The site on this target, a C-type lysozyme inhibitor domain-containing protein from Paracoccaceae, posed a mixed chemical problem. Its strands presented phenylalanines and a proline among polar side chains, acidic groups and exposed backbone. A binder had to cover the nonpolar surface while supplying hydrogen-bond partners in place of the water it displaced.

Target sequence: MRYLLLSLLLATPALAESQRDGFTCAVLRSCDLQGTCTEGGEGFDLAFLGGGLEVAMNGDHLSPVYDGVLQTAAWESAGRIYQLRFTGDGAGLLTASPVEGSADEAALMTIHCSPE

Starting antibody Fv: VH: DVQLQESGPSLVKPSQTLSLTCSVTGDSIENRVWSWIRKFPGNRLEYMGYVMQPGLNGYNPSLKSRISITRDTSKNQYYLDLNSVTTEDTATYYCANLKRGYWGQGTLVTVSA VL: DIVLTQSPATLSVTPGNSVSLSCRASQSVETRLHWYQQKSHESPRLLIKAASTRVSGIPSRFSGSGSGTDFTLSINSVETEDFGMYFCQQNKGEHHTFGGGTKLEIK

The two are predicted to dock like this:
């Protein structure tokens, strides 16, 4: 009985997340190297904490190096390497390429990030 | 306690630029999303846009051609510039951090010849 | 842009009674729908975030429900301090938008 009550006193992830100002990012358009484009796609989340960038994508939580001057970051998730560049007004470019495989499998995406 | 305070002119002539300052005390403006919202006569609210870091900003598409939101971390302030105003820009302007529920008290700006 | 339609535009209520305010989105905002209160001569106050999460310090008589396109703010046993404007706001779309508001006034 008493052990169930004690487990409720531990800090939760929601308390840690309240210290961030986050962004929800949507994929607007995704194009392959053959010029075939689709609208939409799986979204992801970003947040800034302590001068660094946090990424939540594909169930992963990542803390890539963020270059504030170039406004860029790169990370790996679900077998792909992503490169992000903010272009202003909520917009950005996101590339994805396989960790292993042909560069012909790369994609270029336009994204839009809005504050939460 | 975090406090936001708007400052700037209360009267602006048509075709001029409306410039407002938000002074933030009790927290650093770095790594936070800072927004401008306005309330028109008739109680309609409009989200104007935000700034977080240089180059990381976003604007309401209806305002995109004439709005700029910037910041100065050394003064812990952020700013609204709205170009080419008309009488339809008459509103109470608020600075805010929406996620945390921080709002300034608002400043009425009248656009009139 | 995602249009938020609030109804009714005005709601008259006797203190002690309960009310529900509606917000309908033109497309799904999932749970990214927030409720604000604005009393005369005051700044907006965040009541409910993410459709149903009451902000710390907000009385328990306020509650939010819904997901997708249909959302409700409920006020159980309205108090005299509750009269004023209520706005919904979404942050799912590319651009944030507010609803047109519901005025809650004494009957």
């Amino acid at each position: 009985m008493r052990y169930l009550l004690l487990s409720l006193l531990l800090a939760t992830p929601a308390l840690a997340e309240s210290q961030r100002d986050g962004f929800t990012c949507a994929v607007l358009r995704s194009c392959d190297l053959q010029g075939t484009c689709t609208e939409g796609g799986e979204g992801f989340d970003l947040a800034f904490l302590g001068g660094g960038l946090e990424v939540a994508m594909n169930g992963d939580h990542l803390s890539p190096v963020y270059d504030g001057v170039l406004q860029t970051a790169a990370w790996e998730s679900a077998g792909r390497i992503y490169q992000l560049r903010f272009t202003g007004d909520g917009a950005g470019l996101l590339t994805a390429s396989p960790v292993e495989g042909s560069a012909d499998e790369a994609a270029l995406m336009t994204i839009h990030c809005s504050p939460e | 306690d975090v406090q936001l305070q708007e400052s700037g002119p209360s009267l602006v002539k048509p075709s001029q630029t409306l410039s407002l300052t938000c002074s933030v005390t009790g927290d650093s403006i770095e790594n936070r999303v800072w927004s401008w919202i306005r309330k028109f006569p008739g109680n309609r609210l409009e989200y104007m846009g935000y700034v977080m870091q240089p180059g990381l900003n976003g604007y309401n598409p209806s305002l995109k051609s004439r709005i700029s939101i910037t910041r100065d971390t050394s003064k812990n302030q952020y700013y609204l510039d709205l170009n080419s105003v008309t009488t339809e820009d008459t509103a109470t302007y608020y600075c805010a951090n929406l996620k945390r529920g921080y709002w300034g008290q608002g400043t009425l700006v009248t656009v009139s010849a | 842009d995602i249009v938020l339609t609030q109804s009714p535009a005005t709601l008259s209520v006797t203190p002690g009674n309960s009310v529900s305010l509606s917000c309908r989105a033109s497309q799904s905002v999932e749970t990214r729908l927030h409720w604000y209160q604005q009393k005369s001569h005051e700044s907006p106050r965040l009541l409910i975030k993410a459709a149903s999460t009451r902000v710390s310090g907000i009385p328990s008589r306020f509650s939010g429900s819904g997901s997708g396109t249909d959302f409700t703010l409920s006020i159980n046993s309205v108090e005299t301090e509750d009269f004023g404007m209520y706005f919904c706001q979404q942050n799912k779309g590319e651009h944030h938008t507010f609803g047109g508001g519901t005025k809650l006034e004494i009957k």

All structures and effects reported here came from computational prediction, and none was measured. The prefixes H: and L: mark the binder's heavy and light chains, and unprefixed numbered residues belong to the target. Numbering is sequential along each chain and follows no antibody scheme. Each variant was made from, and compared with, the best design so far, called the incumbent.

## Variant 1: L:Glu94 to Thr

L:Glu94, in CDR-L3, lay against His112 and hydrogen-bonded to it through its own backbone. The Thr form of the binder was predicted to grip the target about as tightly, and was not kept. Threonine still touched His112 but lacked the hydrogen bond, suggesting that neither that bond nor the negative charge was essential.

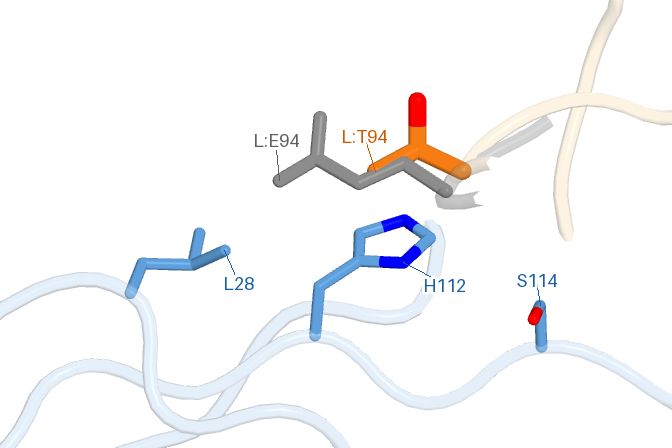
L:Glu94 to Thr beside His112 and Ser114, with the old side chain gray, the new one orange and target residues blue. Throughout, dashed lines are the polar contacts of just the one model drawn; some don't hold up in repeat predictions, and the text doesn't count them.

## Variant 2: H:Val33 to Phe, L:Arg32 to Lys

H:Val33, in CDR-H1, touched Asp21, Phe23 and Pro115, with a backbone hydrogen bond to Asp21. L:Arg32, in CDR-L1, touched and hydrogen-bonded to Thr24. As modelled, the pair was a non-event for binding, and the incumbent stayed. Both replacements preserved these contacts, and the phenylalanine also reached Phe48. However, H:Met52 lost Phe23 and H:Gln53 lost Phe48, so the ring may simply have taken over packing from its neighbours.

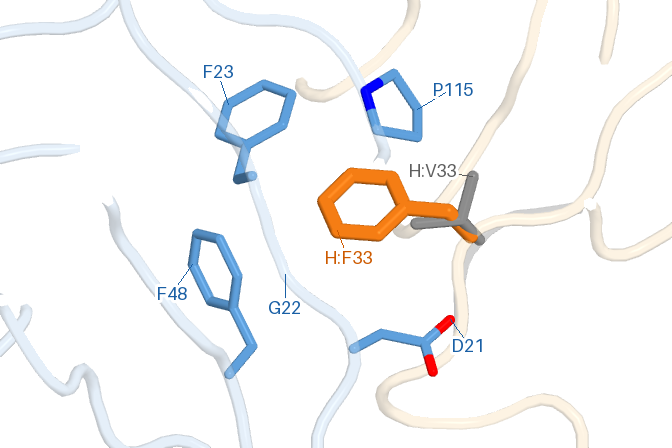
H:Val33 to Phe, with Asp21, Phe23, Phe48 and Pro115.

## Variant 3: L:His96 to Val

L:His96, in CDR-L3, rested on Pro115 and hydrogen-bonded to its backbone. Grafting Val onto the incumbent loosened its predicted grip, and the swap was dropped. Valine made no lasting target contact, probably because it was too short to pack there and its side chain could not donate a hydrogen bond.

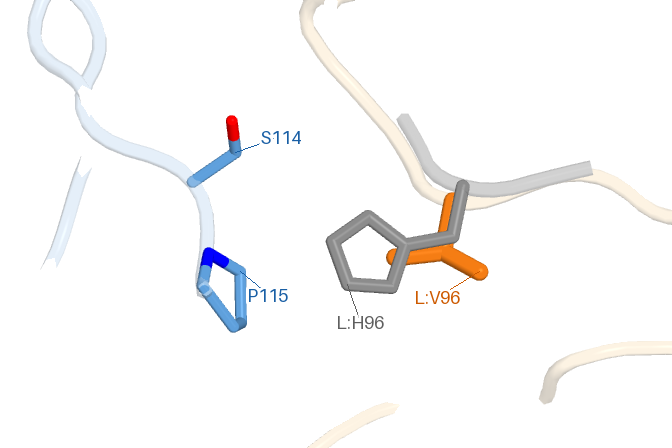
L:His96 to Val, with Ser114 and Pro115.

## Variant 4: H:Tyr50 to Lys

H:Tyr50, in CDR-H2, sat against Phe23 and Pro115. The Lys form was predicted to grip the target far less tightly and was rejected. The complex could not be placed reliably, so no new contacts could be assigned. A plausible cause was the exchange of a broad aromatic face for a flexible, charged chain beside two nonpolar rings.

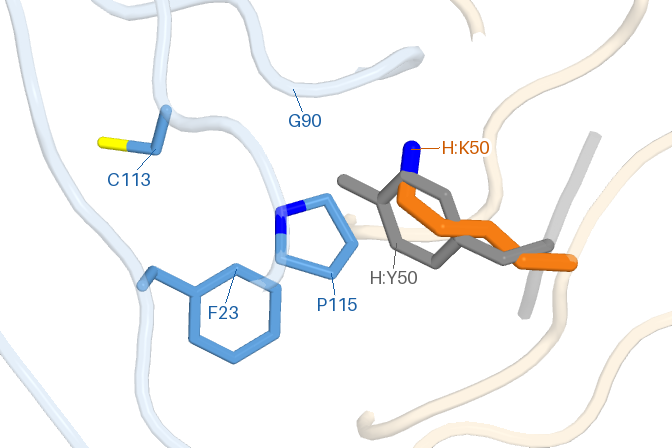
H:Tyr50 to Lys, with Phe23 and Pro115.

## Variant 5: L:Arg32 to Gly

This swap removed the side chain with which L:Arg32 engaged Thr24. In the predictions it amounted to a non-event for binding, and it was not retained. Glycine had no persistent contact, and L:His96 also lost its packing against Pro115. The Thr24 interaction therefore appeared dispensable.

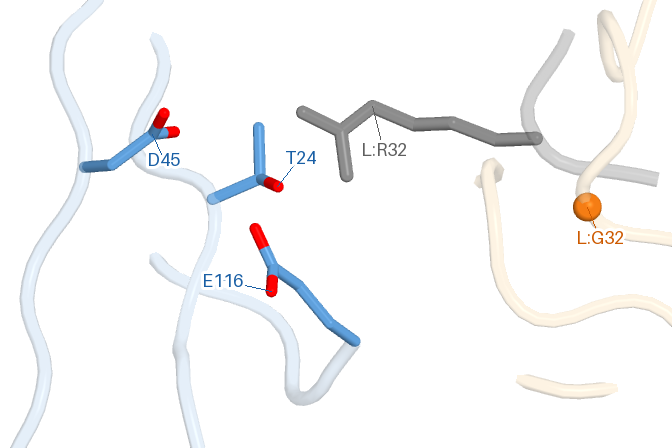
L:Arg32 to Gly, with Thr24, Asp45 and Glu116.

## Variant 6: H:Leu56 to Lys, L:His96 to Gln

H:Leu56, in CDR-H2, nestled among Phe23, Phe48 and Phe86, while L:His96 held Pro115. Grafting both swaps onto the incumbent left its computed grip essentially unchanged, and neither was kept. Lysine lost Phe23 but still touched the other two rings, and it hydrogen-bonded to Tyr66 and Gln71. Glutamine only grazed Pro115, while H:Asn31 gained contacts elsewhere. Lysine's hydrocarbon stem and polar tip may have suited this boundary, although opposing effects of the two swaps could not be excluded.

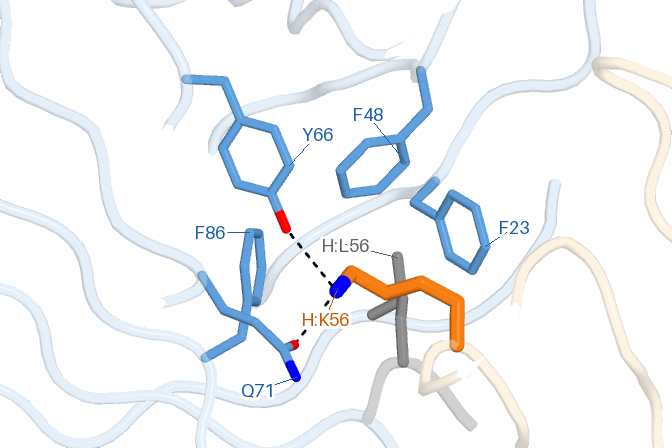
H:Leu56 to Lys, with Phe23, Phe48, Tyr66, Gln71 and Phe86.

## Variant 7: L:His96 to Ile

L:His96, with its packing and hydrogen bond to Pro115, was next exchanged for isoleucine. The Ile form was predicted to grip less tightly, so histidine stayed. Isoleucine reached Pro115 but could not bond to its backbone, and H:Arg100 lost a bond to Ser18. Together with the valine and glutamine results, this suggested that the position preferred a polar side chain and that packing alone was insufficient.

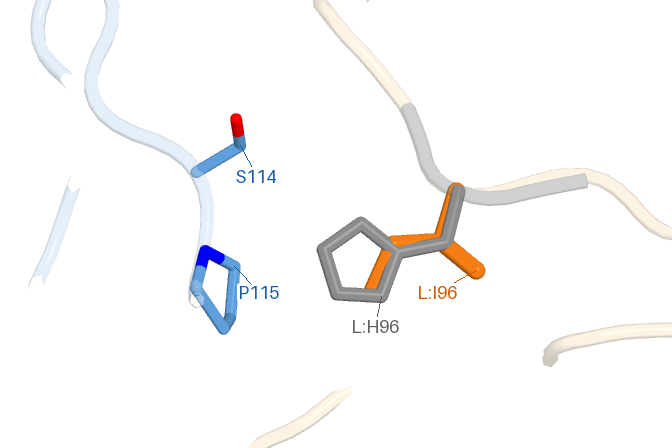
L:His96 to Ile, with Ser114 and Pro115.

## Variant 8: H:Pro54 to Lys

H:Pro54, in CDR-H2, hydrogen-bonded to Gln71 through its backbone. The swap to Lys was a predicted gain for binding, and this variant became the incumbent. Lysine itself only brushed Gln71. H:Arg32 gained a hydrogen bond to Gln19, while it and H:Asn97 lost contacts with Asp21. These changes did not readily explain the gain.

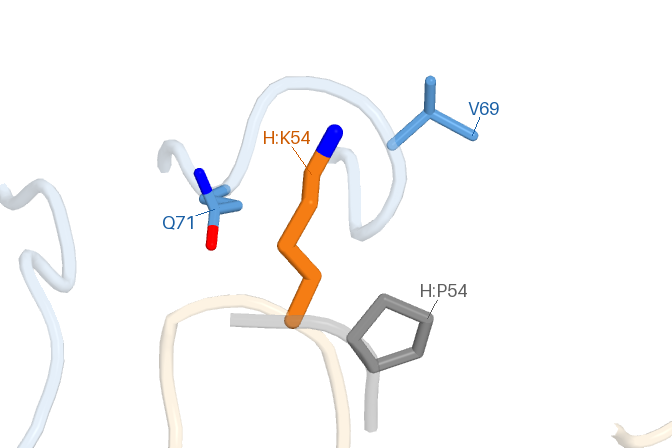
H:Pro54 to Lys, with Val69 and Gln71.

## Variant 9: H:Met52 to Phe

H:Met52, in CDR-H2, lay against Phe23 and Phe48. Grafting Phe onto the incumbent, which now carried H:Lys54, loosened its modelled grip, and the swap was set aside. The ring touched the same two residues, but hydrogen bonds from H:Gln53 to Tyr66, H:Asn57 to Asp89 and H:Arg32 to Gln19 disappeared as other contacts formed. The stiffer side chain may have fitted this version of the loop poorly.

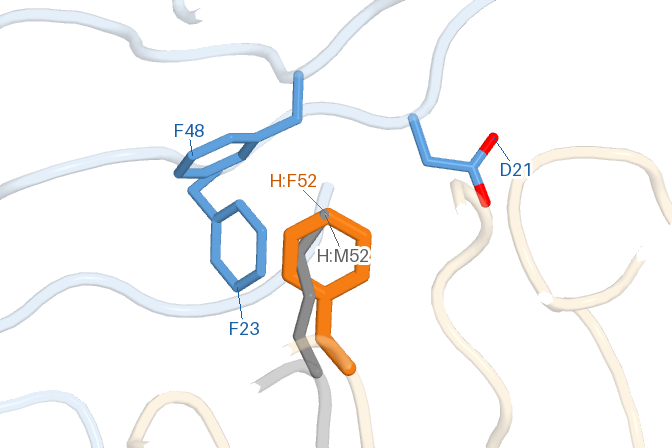
H:Met52 to Phe, with Asp21, Phe23 and Phe48.

## Variant 10: H:Lys54 to Pro, H:Gly55 to Asn

H:Lys54 scarcely met Gln71, and H:Gly55 shared a backbone-to-backbone hydrogen bond with Gly88. The doubly swapped form was predicted to grip more tightly and became the incumbent. The restored proline leaned on Gln71. Asparagine kept the Gly88 bond, added a backbone bond to Gln71, and packed against Gln71, Phe86 and Thr87. Since this design differed from the start only by H:Asn55, its advantage over the start belonged to that residue, which probably filled space that glycine had left empty.

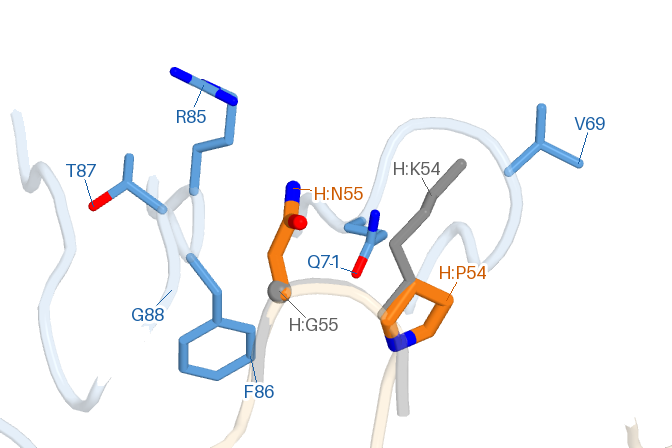
H:Gly55 to Asn and H:Lys54 to Pro, with Gln71, Phe86, Thr87 and Gly88.

## Variant 11: H:Lys99 to His

In the new incumbent, H:Lys99 of CDR-H3 formed a salt bridge with Glu17. As computed, the swap to His was a loss for binding, and lysine stayed. Histidine touched Asp21 and bonded to the Arg20 backbone, but the salt bridge was gone. A shorter, mostly neutral side chain was probably a poor substitute beside this acidic stretch.

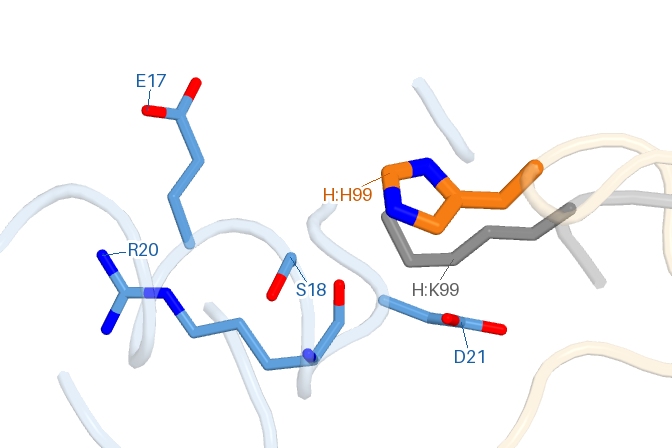
H:Lys99 to His, with Glu17, Arg20 and Asp21.

## Variant 12: H:Asn57 to Gln, L:Arg32 to His

H:Asn57, in CDR-H2, paired its backbone with those of Asp89 and Gly90, and its side chain also bonded to the Asp89 backbone. L:Arg32 now touched Glu116. Grafting both swaps onto the incumbent loosened its predicted grip, and both were dropped. Glutamine kept only the backbone pairing, histidine found no stable partner, and the Glu17 salt bridge was lost. The earlier tolerance at L:Arg32 pointed to the lengthened amide, but neither swap was tested alone.

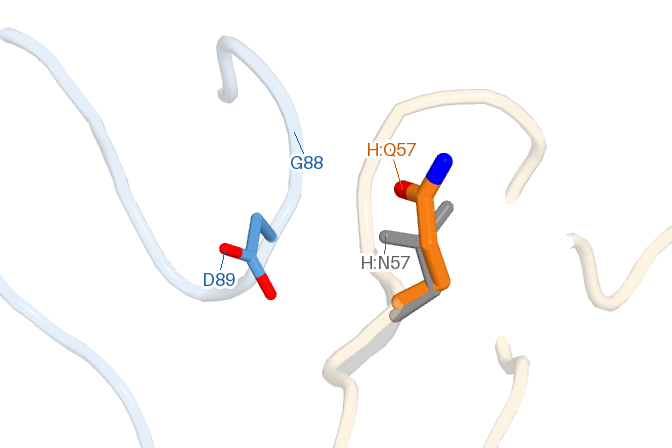
H:Asn57 to Gln, with Gly88 and Asp89.

## Variant 13: H:Asn55 to Asp, L:His96 to Ile

H:Asn55 contacted Gln71 and the stretch from Phe86 to Gly88, while L:His96 bonded to the Pro115 backbone. The form with both swaps was predicted to grip less tightly and was discarded. Aspartate preserved asparagine's contacts and added a hydrogen bond to Gln71. Isoleucine had no consistent contact, and the Glu17 salt bridge again disappeared. Isoleucine had already been unfavourable alone and could account for the loss, leaving aspartate's effect unresolved.

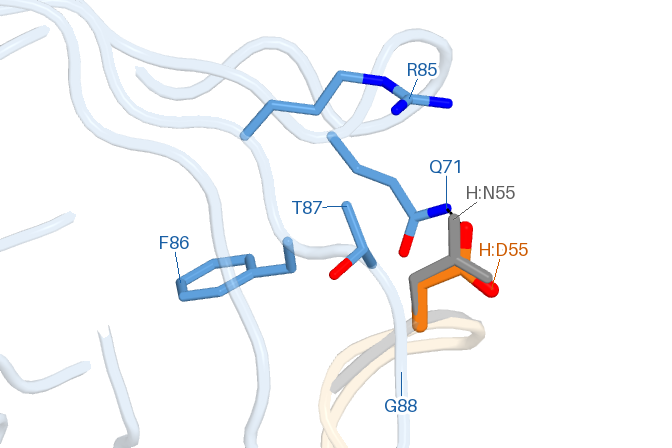
H:Asn55 to Asp, with Gln71, Phe86, Thr87 and Gly88.

## Variant 14: H:Arg32 to Gln

H:Arg32, in CDR-H1, hydrogen-bonded to Gln19. Judged by the prediction, the swap to Gln was a non-event for binding, and arginine stayed. Glutamine gave up that bond and only skimmed Asp21, while H:Lys99 gained a bond to the Glu17 backbone. A positive charge at this position seemed unnecessary.

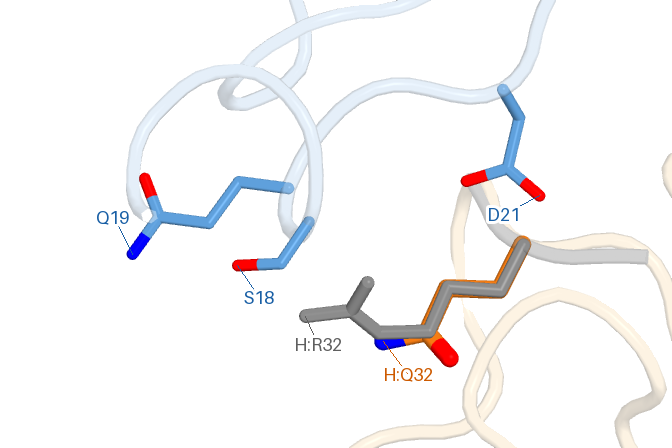
H:Arg32 to Gln, with Ser18, Gln19 and Asp21.

## Variant 15: H:Arg32 to Asn

The same arginine, bonded to Gln19, was then replaced with a shorter amide. Grafting Asn onto the incumbent loosened its computed grip, and the swap was rejected. Like glutamine, asparagine made only glancing contact with Asp21, but here H:Lys99 lost its salt bridge with Glu17. That indirect change may have separated the two outcomes, despite new contacts nearby.

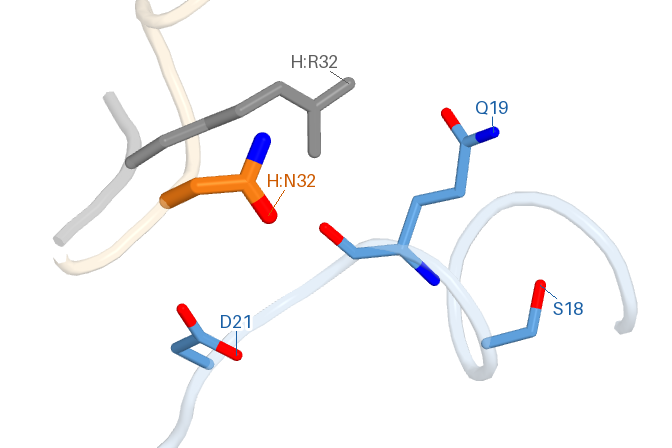
H:Arg32 to Asn, with Ser18, Gln19 and Asp21.

## Variant 16: H:Pro54 to Val, L:Glu94 to Leu

H:Pro54 rested on Gln71, while L:Glu94 touched His112 and bonded through its backbone to Ser114. The form carrying Val and Leu was predicted to grip about as tightly, so the incumbent stood. Valine hardly reached Gln71, but H:Gln53 gained hydrogen bonds to Tyr66 and Gln71, perhaps in compensation. Leucine stayed against His112 and bonded to it through its backbone, again suggesting that the glutamate's charge mattered little.

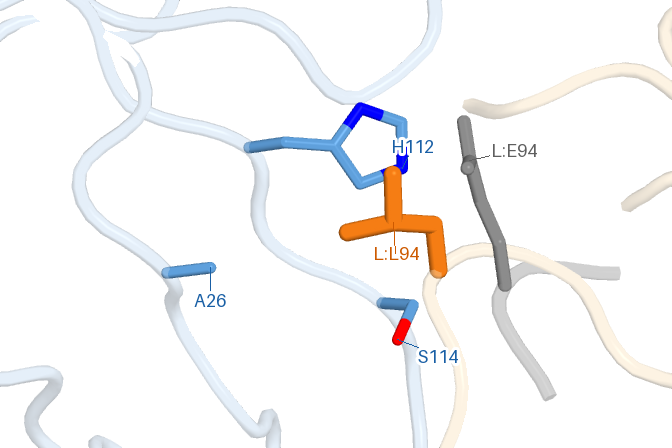
L:Glu94 to Leu, with Ala26, His112 and Ser114.

## Variant 17: H:Met52 to Phe

H:Met52 now touched Asp21, Phe23 and Phe48, in a loop carrying H:Pro54 and H:Asn55. In this setting the swap to Phe was a predicted gain for binding, and the variant became the incumbent. The ring lay against Phe23 and Phe48. H:Pro54 left Gln71, but H:Gln53 gained hydrogen bonds to Tyr66 and Gln71, and H:Asn55 added one to Gln71. The ring had the same partners in variant 9, so the reversal probably reflected how the surrounding loop accommodated it.

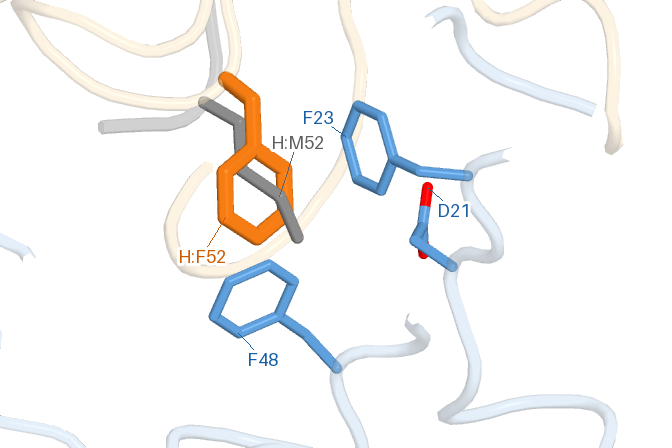
H:Met52 to Phe, with Asp21, Phe23 and Phe48.

## The resulting design and the target's preferences

Variant 17 was the best design overall: VH: DVQLQESGPSLVKPSQTLSLTCSVTGDSIENRVWSWIRKFPGNRLEYMGYVFQPNLNGYNPSLKSRISITRDTSKNQYYLDLNSVTTEDTATYYCANLKRGYWGQGTLVTVSA VL: DIVLTQSPATLSVTPGNSVSLSCRASQSVETRLHWYQQKSHESPRLLIKAASTRVSGIPSRFSGSGSGTDFTLSINSVETEDFGMYFCQQNKGEHHTFGGGTKLEIK

It differed from the start by two swaps, H:Met52 to Phe and H:Gly55 to Asn. Its predicted binding was far better than that of the start, and its interface was modelled with confidence.

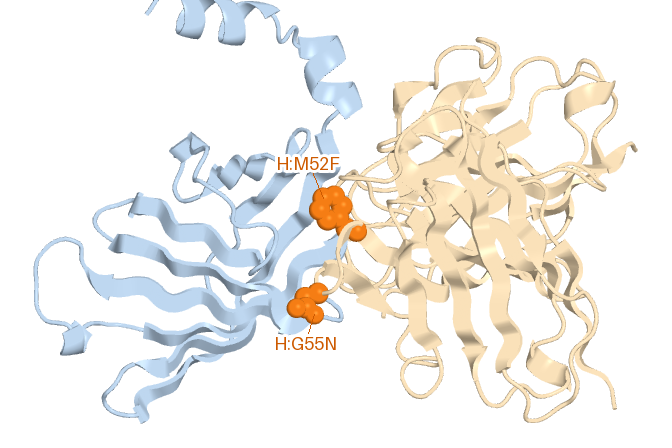
The whole final complex, with the target pale blue, the binder pale orange, and the changed side chains, H:Phe52 and H:Asn55, as orange spheres.

The predictions favoured a nonpolar centre, with H:Val33, H:Tyr50, H:Phe52 and H:Leu56 covering Phe23, Phe48, Phe86 and Pro115. H:Phe52 was favoured alongside H:Pro54 and H:Asn55, but disfavoured alongside H:Lys54 and H:Gly55. Around this centre they favoured polar groups of suitable reach: H:Asn55 and H:Gln53 at Gln71, probably the short amide of H:Asn57 at Asp89, and L:His96 at the Pro115 backbone. Long, basic side chains met the acidic residues, with H:Lys99 at Glu17, H:Arg100 at Asp21 and H:Lys64 at Asp89, although only the first was varied.

L:Arg32 and L:Glu94 appeared to offer the most freedom. The predictions argued against valine or isoleucine in place of L:His96, histidine in place of H:Lys99, asparagine in place of H:Arg32 and, most strongly, lysine in place of the aromatic H:Tyr50.